# Editing a minibinder against the N-terminal domain of GspE

The target is a protein from unclassified Elusimicrobiota, annotated as containing the N-terminal domain of the type II secretion protein GspE. The sequence used here may cover just one domain.

Target sequence: MPDEICAVLFYAGLLDKDRLKSAQDTAARDGLPQNRIPQVIVDSGWATRDAVLQALAKAWYIPVGAAPAPGTPRSEFLSLDLCRKRFVLPLSSDGRRLRVACAEPLDAMAINEIRQLTGLEVEPVLLLAGEIAAALE

Starting minibinder, 65 residues: MMTKRERKIKELKIQIKEAEKILKKIKKEYEKKKKAGEDTFDIEMEYLLQIVEVKYLKLHLTLAE

Predicted complex (target, then binder):
Amino acid sequence: MPDEICAVLFYAGLLDKDRLKSAQDTAARDGLPQNRIPQVIVDSGWATRDAVLQALAKAWYIPVGAAPAPGTPRSEFLSLDLCRKRFVLPLSSDGRRLRVACAEPLDAMAINEIRQLTGLEVEPVLLLAGEIAAALE
Amino acid sequence: MMTKRERKIKELKIQIKEAEKILKKIKKEYEKKKKAGEDTFDIEMEYLLQIVEVKYLKLHLTLAE
Repeated sequence: MPDEICAVLFYAGLLDKDRLKSAQDTAARDGLPQNRIPQVIVDSGWATRDAVLQALAKAWYIPVGAAPAPGTPRSEFLSLDLCRKRFVLPLSSDGRRLRVACAEPLDAMAINEIRQLTGLEVEPVLLLAGEIAAALE
Repeated sequence: MMTKRERKIKELKIQIKEAEKILKKIKKEYEKKKKAGEDTFDIEMEYLLQIVEVKYLKLHLTLAE
């Protein structure tokens, strides 16, 4: 599948045609899902974390989340099994909304499951996939 | 009499249907160019960007519901 994320970053001016192909080839070779491609681009040194996340945030109207501090208390809101299943990281709540980090927009099933389990509305924020994965380890 | 929330949901559903019609049109144009042996890079990128538009609208619908 052509990479929607690469298209966003290409039109944001963060990739040229050669690097777009290289990122797509890397994802295909390593069997990576699309939400890992921003991490590949940052790790390759082609763009900064903030530049990549701001471009995606603009395209998806989802704000960039702060990189998680060690000891983020995810278990207070969602079980680790659910966080791994949905690849999300709960960050904080104001008692009405749960701020949930994700690497791409959540689908309706994920949002409704979180609403049902917590009784809270979902407020998504963007992080790099590696930031979420590290916090879930 | 519709609430503000119900009006937003209705508008989003209309926008999603329109965005999905555009996506189908772009897919047909892609298939035509592919059969003709033409360069498909630009139409592939247009297709991907329209997919993003549909995903964004559906996200907002989910958040509004």

The site on the target includes the N-terminal tip, a helical surface bearing Glu4, Ala7, Phe10 and Tyr11, the aromatic pair Trp60 and Tyr61, and a neighbouring patch around Leu106. The binder lays its second helix across it. Binder Phe41, Met45, Leu48, Leu49 and Val52 cover the N-terminal part, Lys55 forms a salt bridge with target Glu4, and Tyr56 and His60 meet the aromatic pair.

Every structure and every gain, loss or tie below is computed, not measured. Each candidate edits the template, the best binder so far, and is compared with it.

## 1. Lys55 to Pro and Leu59 to Val

As a result of Lys55 to Pro and Leu59 to Val, predicted affinity falls. Lys55 paired with target Glu4 and Leu59 grazed target Leu106, but the candidate cannot be placed reliably. Proline removes the charge and tends to break helices, a plausible cause, though the valine may contribute.

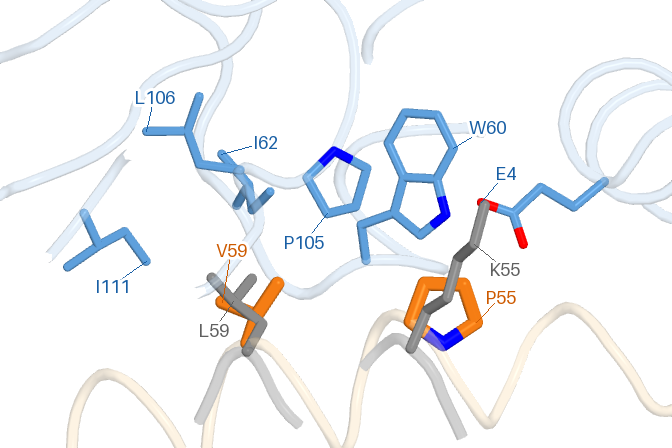
Lys55 to Pro and Leu59 to Val near target Glu4 and Leu106, with old side chains gray, new ones orange and target residues blue. Each close-up shows one of several predicted models, with close polar atoms joined by dashes; only those that persist from model to model count as bonds in the text.

## 2. Phe41 to Trp and Leu59 to His

If Phe41 to Trp and Leu59 to His go ahead, the template is expected to remain the better binder. Phe41 rested against target Phe10 and Lys17, and the candidate's position is now uncertain. Tryptophan adds bulk and histidine puts a polar ring near target Leu106, so either could be responsible.

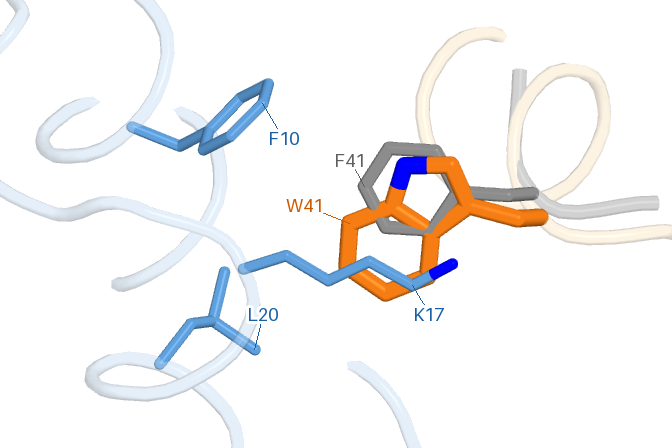
Phe41 to Trp beside target Phe10, Lys17 and Leu20.

## 3. Ile51 to Val and Leu59 to Asp

The interaction made by the candidate with Ile51 to Val and Leu59 to Asp is computed to lose strength. No dependable binding arrangement emerges. Ile51 had no lasting contact, so suspicion falls on the aspartate, which brings a charge toward the target's greasy Leu106.

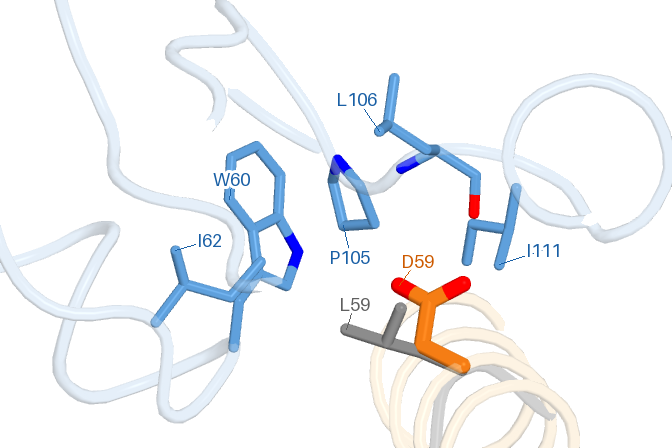
Leu59 to Asp near target Ile62, Pro105 and Leu106, with the candidate laid onto the template's pose.

## 4. Glu65 to Lys

Grafting Glu65 to Lys onto the template leaves its predicted grip about the same. The binder's last residue, previously free of the target, now brushes target Arg115 and Glu121, while binder Val52 picks up target Val8. Reversing a charge at this loose end seems to matter little.

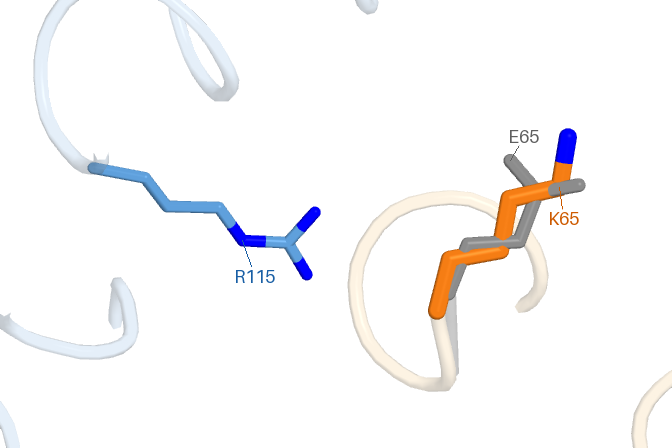
Glu65 to Lys near target Arg115.

## 5. Phe41 to Glu and Met45 to Tyr

With Phe41 to Glu and Met45 to Tyr, predicted affinity is neither gained nor lost. The old side chains together covered target Ala7, Phe10 and Lys17. The candidate has no trustworthy placement, so contacts cannot explain the tie, and it is weak evidence that either edit suits this surface.

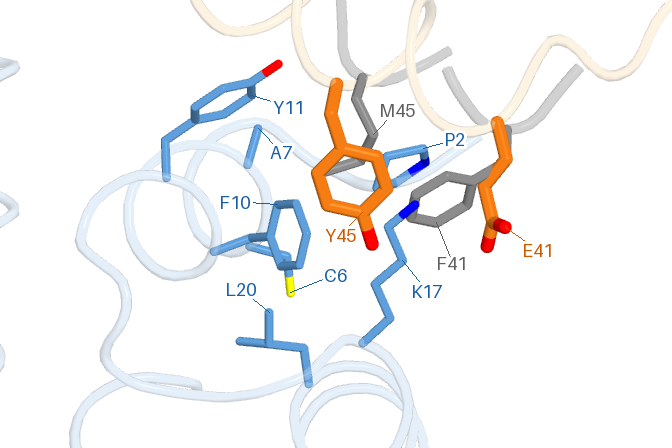
Phe41 to Glu and Met45 to Tyr around target Ala7, Phe10, Tyr11 and Lys17.

## 6. Leu63 to Trp

If Leu63 to Trp goes ahead, the template is roughly matched as a predicted binder. Leu63 only skimmed target Ile111 and Arg115. The large indole lies against target Ile62, Pro105, Leu106, Ile111 and Pro124 and hydrogen-bonds to the backbone of Leu106, while its own backbone bonds to Arg115. The patch evidently has room, but the richer contacts bring no clear gain, and the starting design stays the template.

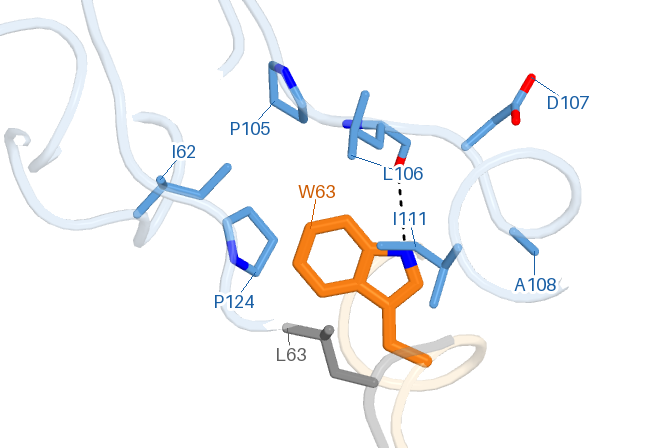
Leu63 to Trp among target Ile62, Pro105, Leu106, Ile111 and Pro124.

## 7. Glu44 to Gly and Met45 to Leu

The interaction made by the candidate with Glu44 to Gly and Met45 to Leu is predicted to gain a great deal of strength. Position 44 makes no steady contact before or after, and Leu45 covers target Ala7 and Phe10 just as methionine did.

The differences lie further along the binder: Val52 reaches target Val8 and Leu59 settles onto target Pro105 and Leu106, although Tyr56 lets go of target Trp60. Perhaps the less flexible leucine, or the removal of the glutamate, seats the helix better. The edits cannot be credited separately, and both enter the new template.

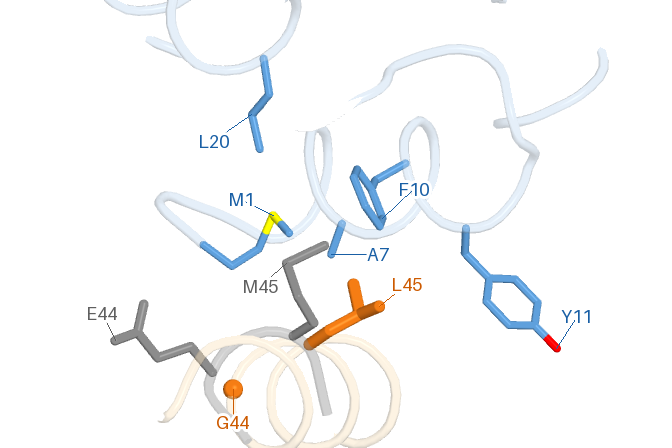
Glu44 to Gly and Met45 to Leu near target Met1, Ala7, Phe10 and Tyr11.

## 8. Tyr56 to Met and Leu59 to Asp

Grafting Tyr56 to Met and Leu59 to Asp onto the template sharply loosens its modelled grip. Tyr56 lay on target Tyr61, and Leu59 on target Ile62, Pro105 and Leu106. The candidate finds no convincing position. Burying a carboxylate among those nonpolar residues would be costly, though losing the tyrosine may also count.

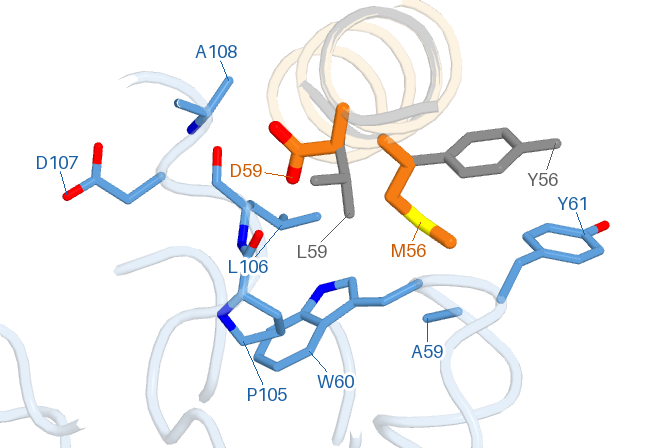
Tyr56 to Met and Leu59 to Asp near target Trp60, Tyr61, Pro105 and Leu106, with the candidate laid onto the template's pose.

## 9. Tyr56 to Leu and Leu59 to Tyr

As a result of Tyr56 to Leu and Leu59 to Tyr, much predicted affinity is lost. The same template contacts are at stake, and placement is again uncertain. Smaller, polar, charged and bulkier replacements for Leu59 have all accompanied losses, suggesting that both its shape and its greasiness matter. Each came with another edit, so this remains an inference.

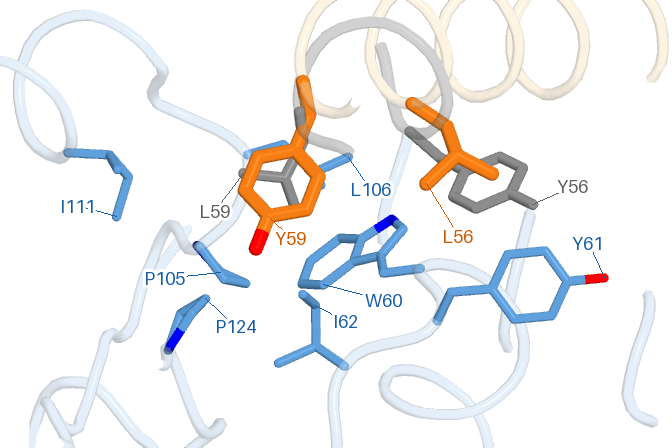
Tyr56 to Leu and Leu59 to Tyr near target Tyr61, Ile62, Pro105 and Leu106.

## 10. Val52 to Thr and His60 to Gln

If Val52 to Thr and His60 to Gln go ahead, the candidate is expected to roughly equal the template. Position 52 trades target Glu4 and Val8 for target Trp60. Gln60 gives up the histidine's packing on target Tyr61 and its hydrogen bonds to the backbone of Trp60 and Tyr61. The binder shifts, with Phe41 and Leu45 leaving target Lys17, Ala7 and Phe10 for Tyr11, which may offset the losses.

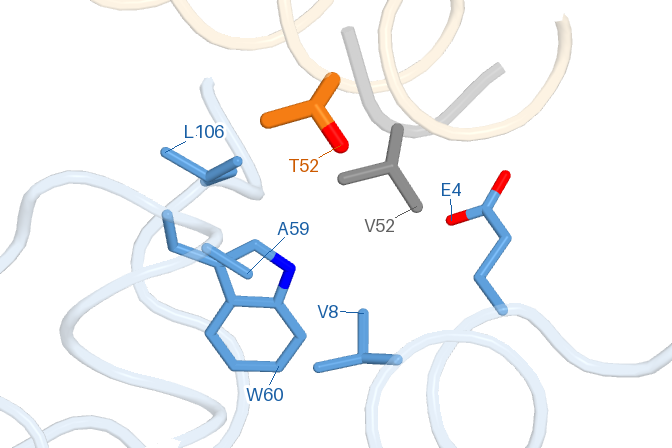
Val52 to Thr near target Glu4, Val8 and Trp60.

## 11. Tyr56 to Arg

The interaction made by the Tyr56 to Arg candidate gains strength in the prediction. The template's tyrosine touched only target Tyr61, whereas arginine lies against both Trp60 and Tyr61. Its long chain and flat, positively charged tip suit aromatic faces, which probably explains the gain. Binder Thr62 also meets target Ile111. Arg56 joins the template.

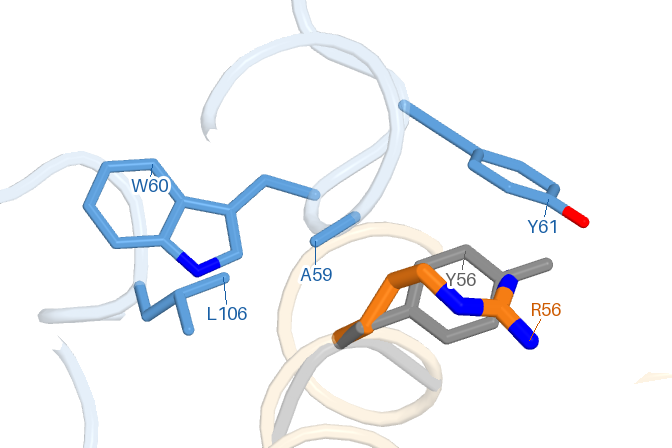
Tyr56 to Arg beside target Trp60 and Tyr61.

## 12. Asp39 to Leu

Grafting Asp39 to Leu onto the template leaves its computed grip essentially unchanged. This loop position goes from no steady contact to a faint one with target Met1. Binder Phe41 adds target Pro2 and Leu20, while Thr62 loses target Ile111. The leucine seems too peripheral to bury much surface.

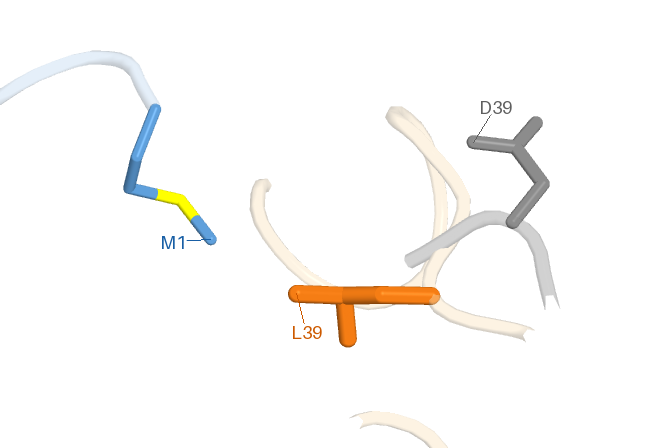
Asp39 to Leu near target Met1, with the old binder laid onto the new pose.

## 13. Asp39 to Leu and Leu48 to Asn

With Asp39 to Leu and Leu48 to Asn, predicted affinity holds about level. Leu39 stays clear of the target. Leu48 covered target Met1, Pro2, Asp3 and Ala7; asparagine instead hydrogen-bonds to the backbone of Pro2 and sits against Asp3 and Glu4. The target's tip offers polar partners, so a hydrogen bond may stand in for lost packing.

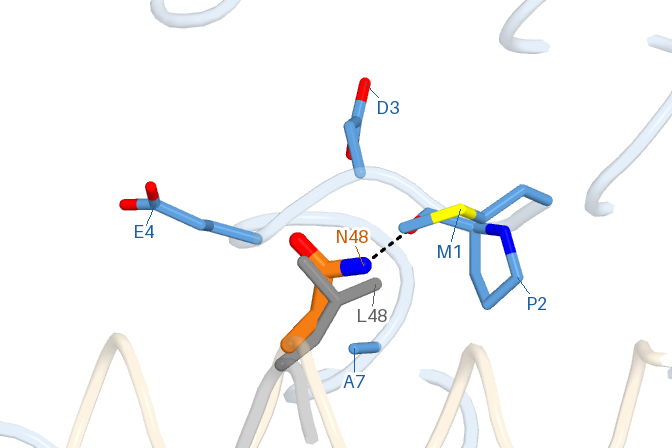
Leu48 to Asn near target Met1, Pro2, Asp3, Glu4 and Ala7.

## 14. His60 to Gln

If His60 to Gln goes ahead alone, the template is about matched in predicted binding. The hydrogen bonds to the backbone of target Trp60 and Tyr61 disappear, leaving a glancing touch on Tyr61. As candidate 10 suggested, these bonds seem to add little, perhaps because water can satisfy the same groups.

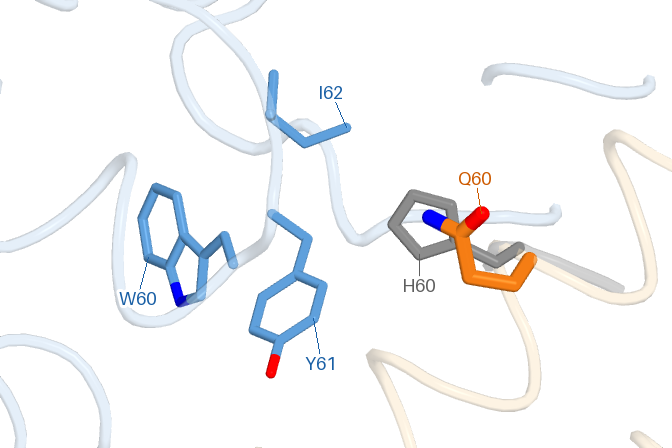
His60 to Gln beside target Trp60, Tyr61 and Ile62.

## 15. Leu45 to Val

The interaction made by the Leu45 to Val candidate is modelled to keep roughly the template's strength. The shorter side chain no longer reaches target Ala7 but holds on to Phe10. On this template, a smaller aliphatic residue appears to be enough.

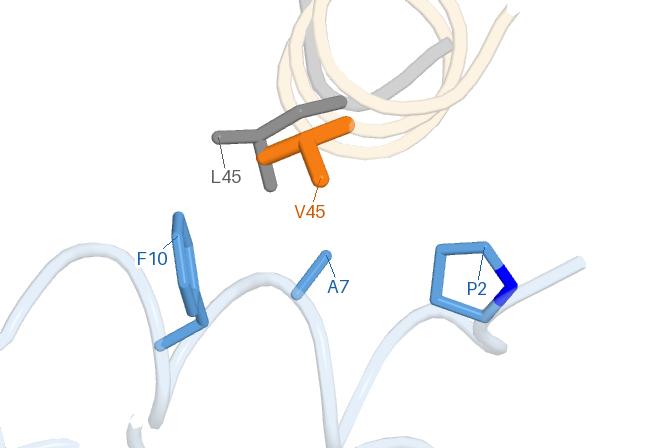
Leu45 to Val near target Pro2, Ala7 and Phe10.

## 16. Phe41 to Asn

Grafting Phe41 to Asn onto the template loosens its predicted grip. The ring lay against target Phe10 and Lys17, but asparagine only grazes Lys17, and binder Leu48 loses target Met1. A small amide probably cannot replace that nonpolar cover. The tie with glutamate in candidate 5 is a caveat, though it involved a weaker template, another edit and an uncertain structure.

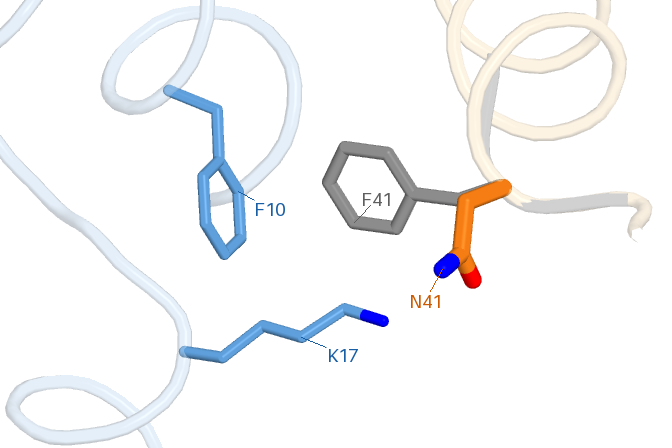
Phe41 to Asn near target Phe10 and Lys17.

## 17. Phe41 to Tyr and Glu65 to Ala

As a result of Phe41 to Tyr and Glu65 to Ala, computed affinity drops. Tyr41 keeps target Lys17 but loses Phe10, and binder Leu49 and Thr62 lose target Val8 and Ala108, respectively. Position 65 brushes target Arg115 before and after. Since that position tolerated lysine earlier, the tyrosine's hydroxyl is the likelier cause, although it is not tested alone.

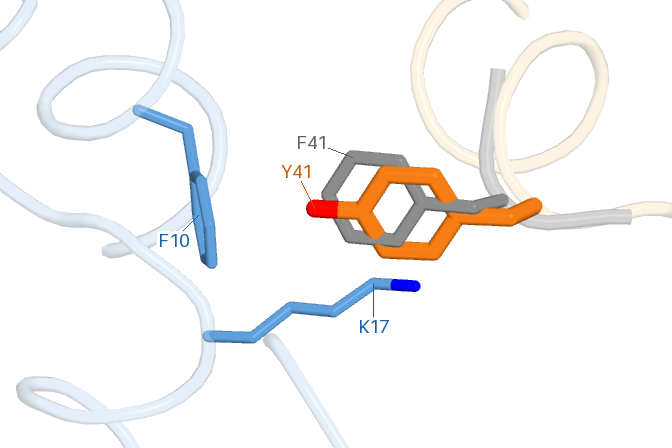
Phe41 to Tyr near target Phe10 and Lys17.

## 18. Phe41 to Leu and Tyr47 to Trp

If Phe41 to Leu and Tyr47 to Trp go ahead, the candidate is predicted to bind about as well as the template. Leu41 keeps target Lys17 and exchanges Phe10 for Pro2. Trp47 reaches target Met1, where tyrosine made no lasting contact. Binder Asp42 also forms a salt bridge with target Lys17, and Leu45 adds target Pro2 and Tyr11. These gains may compensate for the missing ring, so leucine alone need not equal phenylalanine.

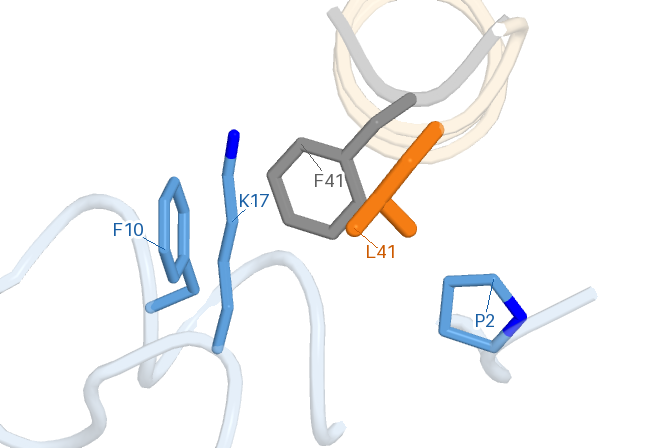
Phe41 to Leu near target Pro2, Phe10 and Lys17.

## What this target wants from a binder

The best design is candidate 11, carrying Glu44 to Gly, Met45 to Leu and Tyr56 to Arg. It is predicted to bind far better than the start, with a confidently modelled interface.

Final sequence: MMTKRERKIKELKIQIKEAEKILKKIKKEYEKKKKAGEDTFDIGLEYLLQIVEVKRLKLHLTLAE

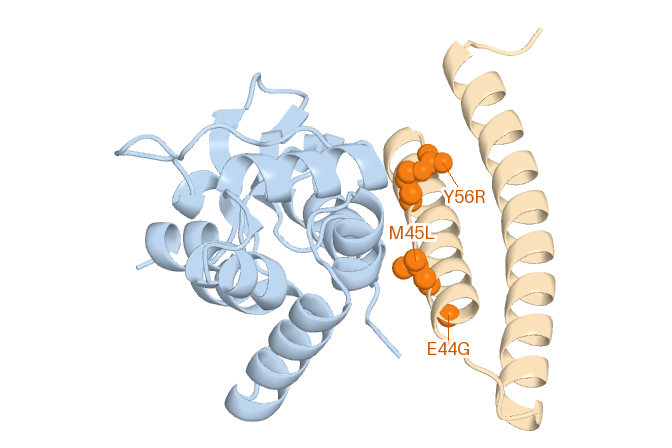
The final complex, with the target pale blue, the binder pale orange and side chains that differ from the start as orange spheres.

The predictions favor a helix with a largely nonpolar face. At one end, binder Phe41 covers target Phe10 and Lys17, with a modest aliphatic residue at 45, leucine or valine, also on Phe10. Leucine there arrived with Gly44 in the largest gain, so the pair is worth keeping together. Binder Leu49 and Val52 continue the stripe over target Ala7, Val8 and Tyr11, and Lys55 supplies a positive partner for target Glu4.

Further along, the predictions favor arginine at binder position 56, against target Trp60 and Tyr61, and leucine at 59, against target Ile62, Pro105 and Leu106. Binder Thr62 and Leu63 finish the interface around target Ile111. Binder positions 39, 48, 60, 63 and 65 each accept a change with little predicted effect, and extra contacts at the edges bring no clear reward.

The edits to avoid are asparagine at binder position 41 and, on the less direct evidence of paired edits, tyrosine or tryptophan there, proline at 55, and replacements for Leu59.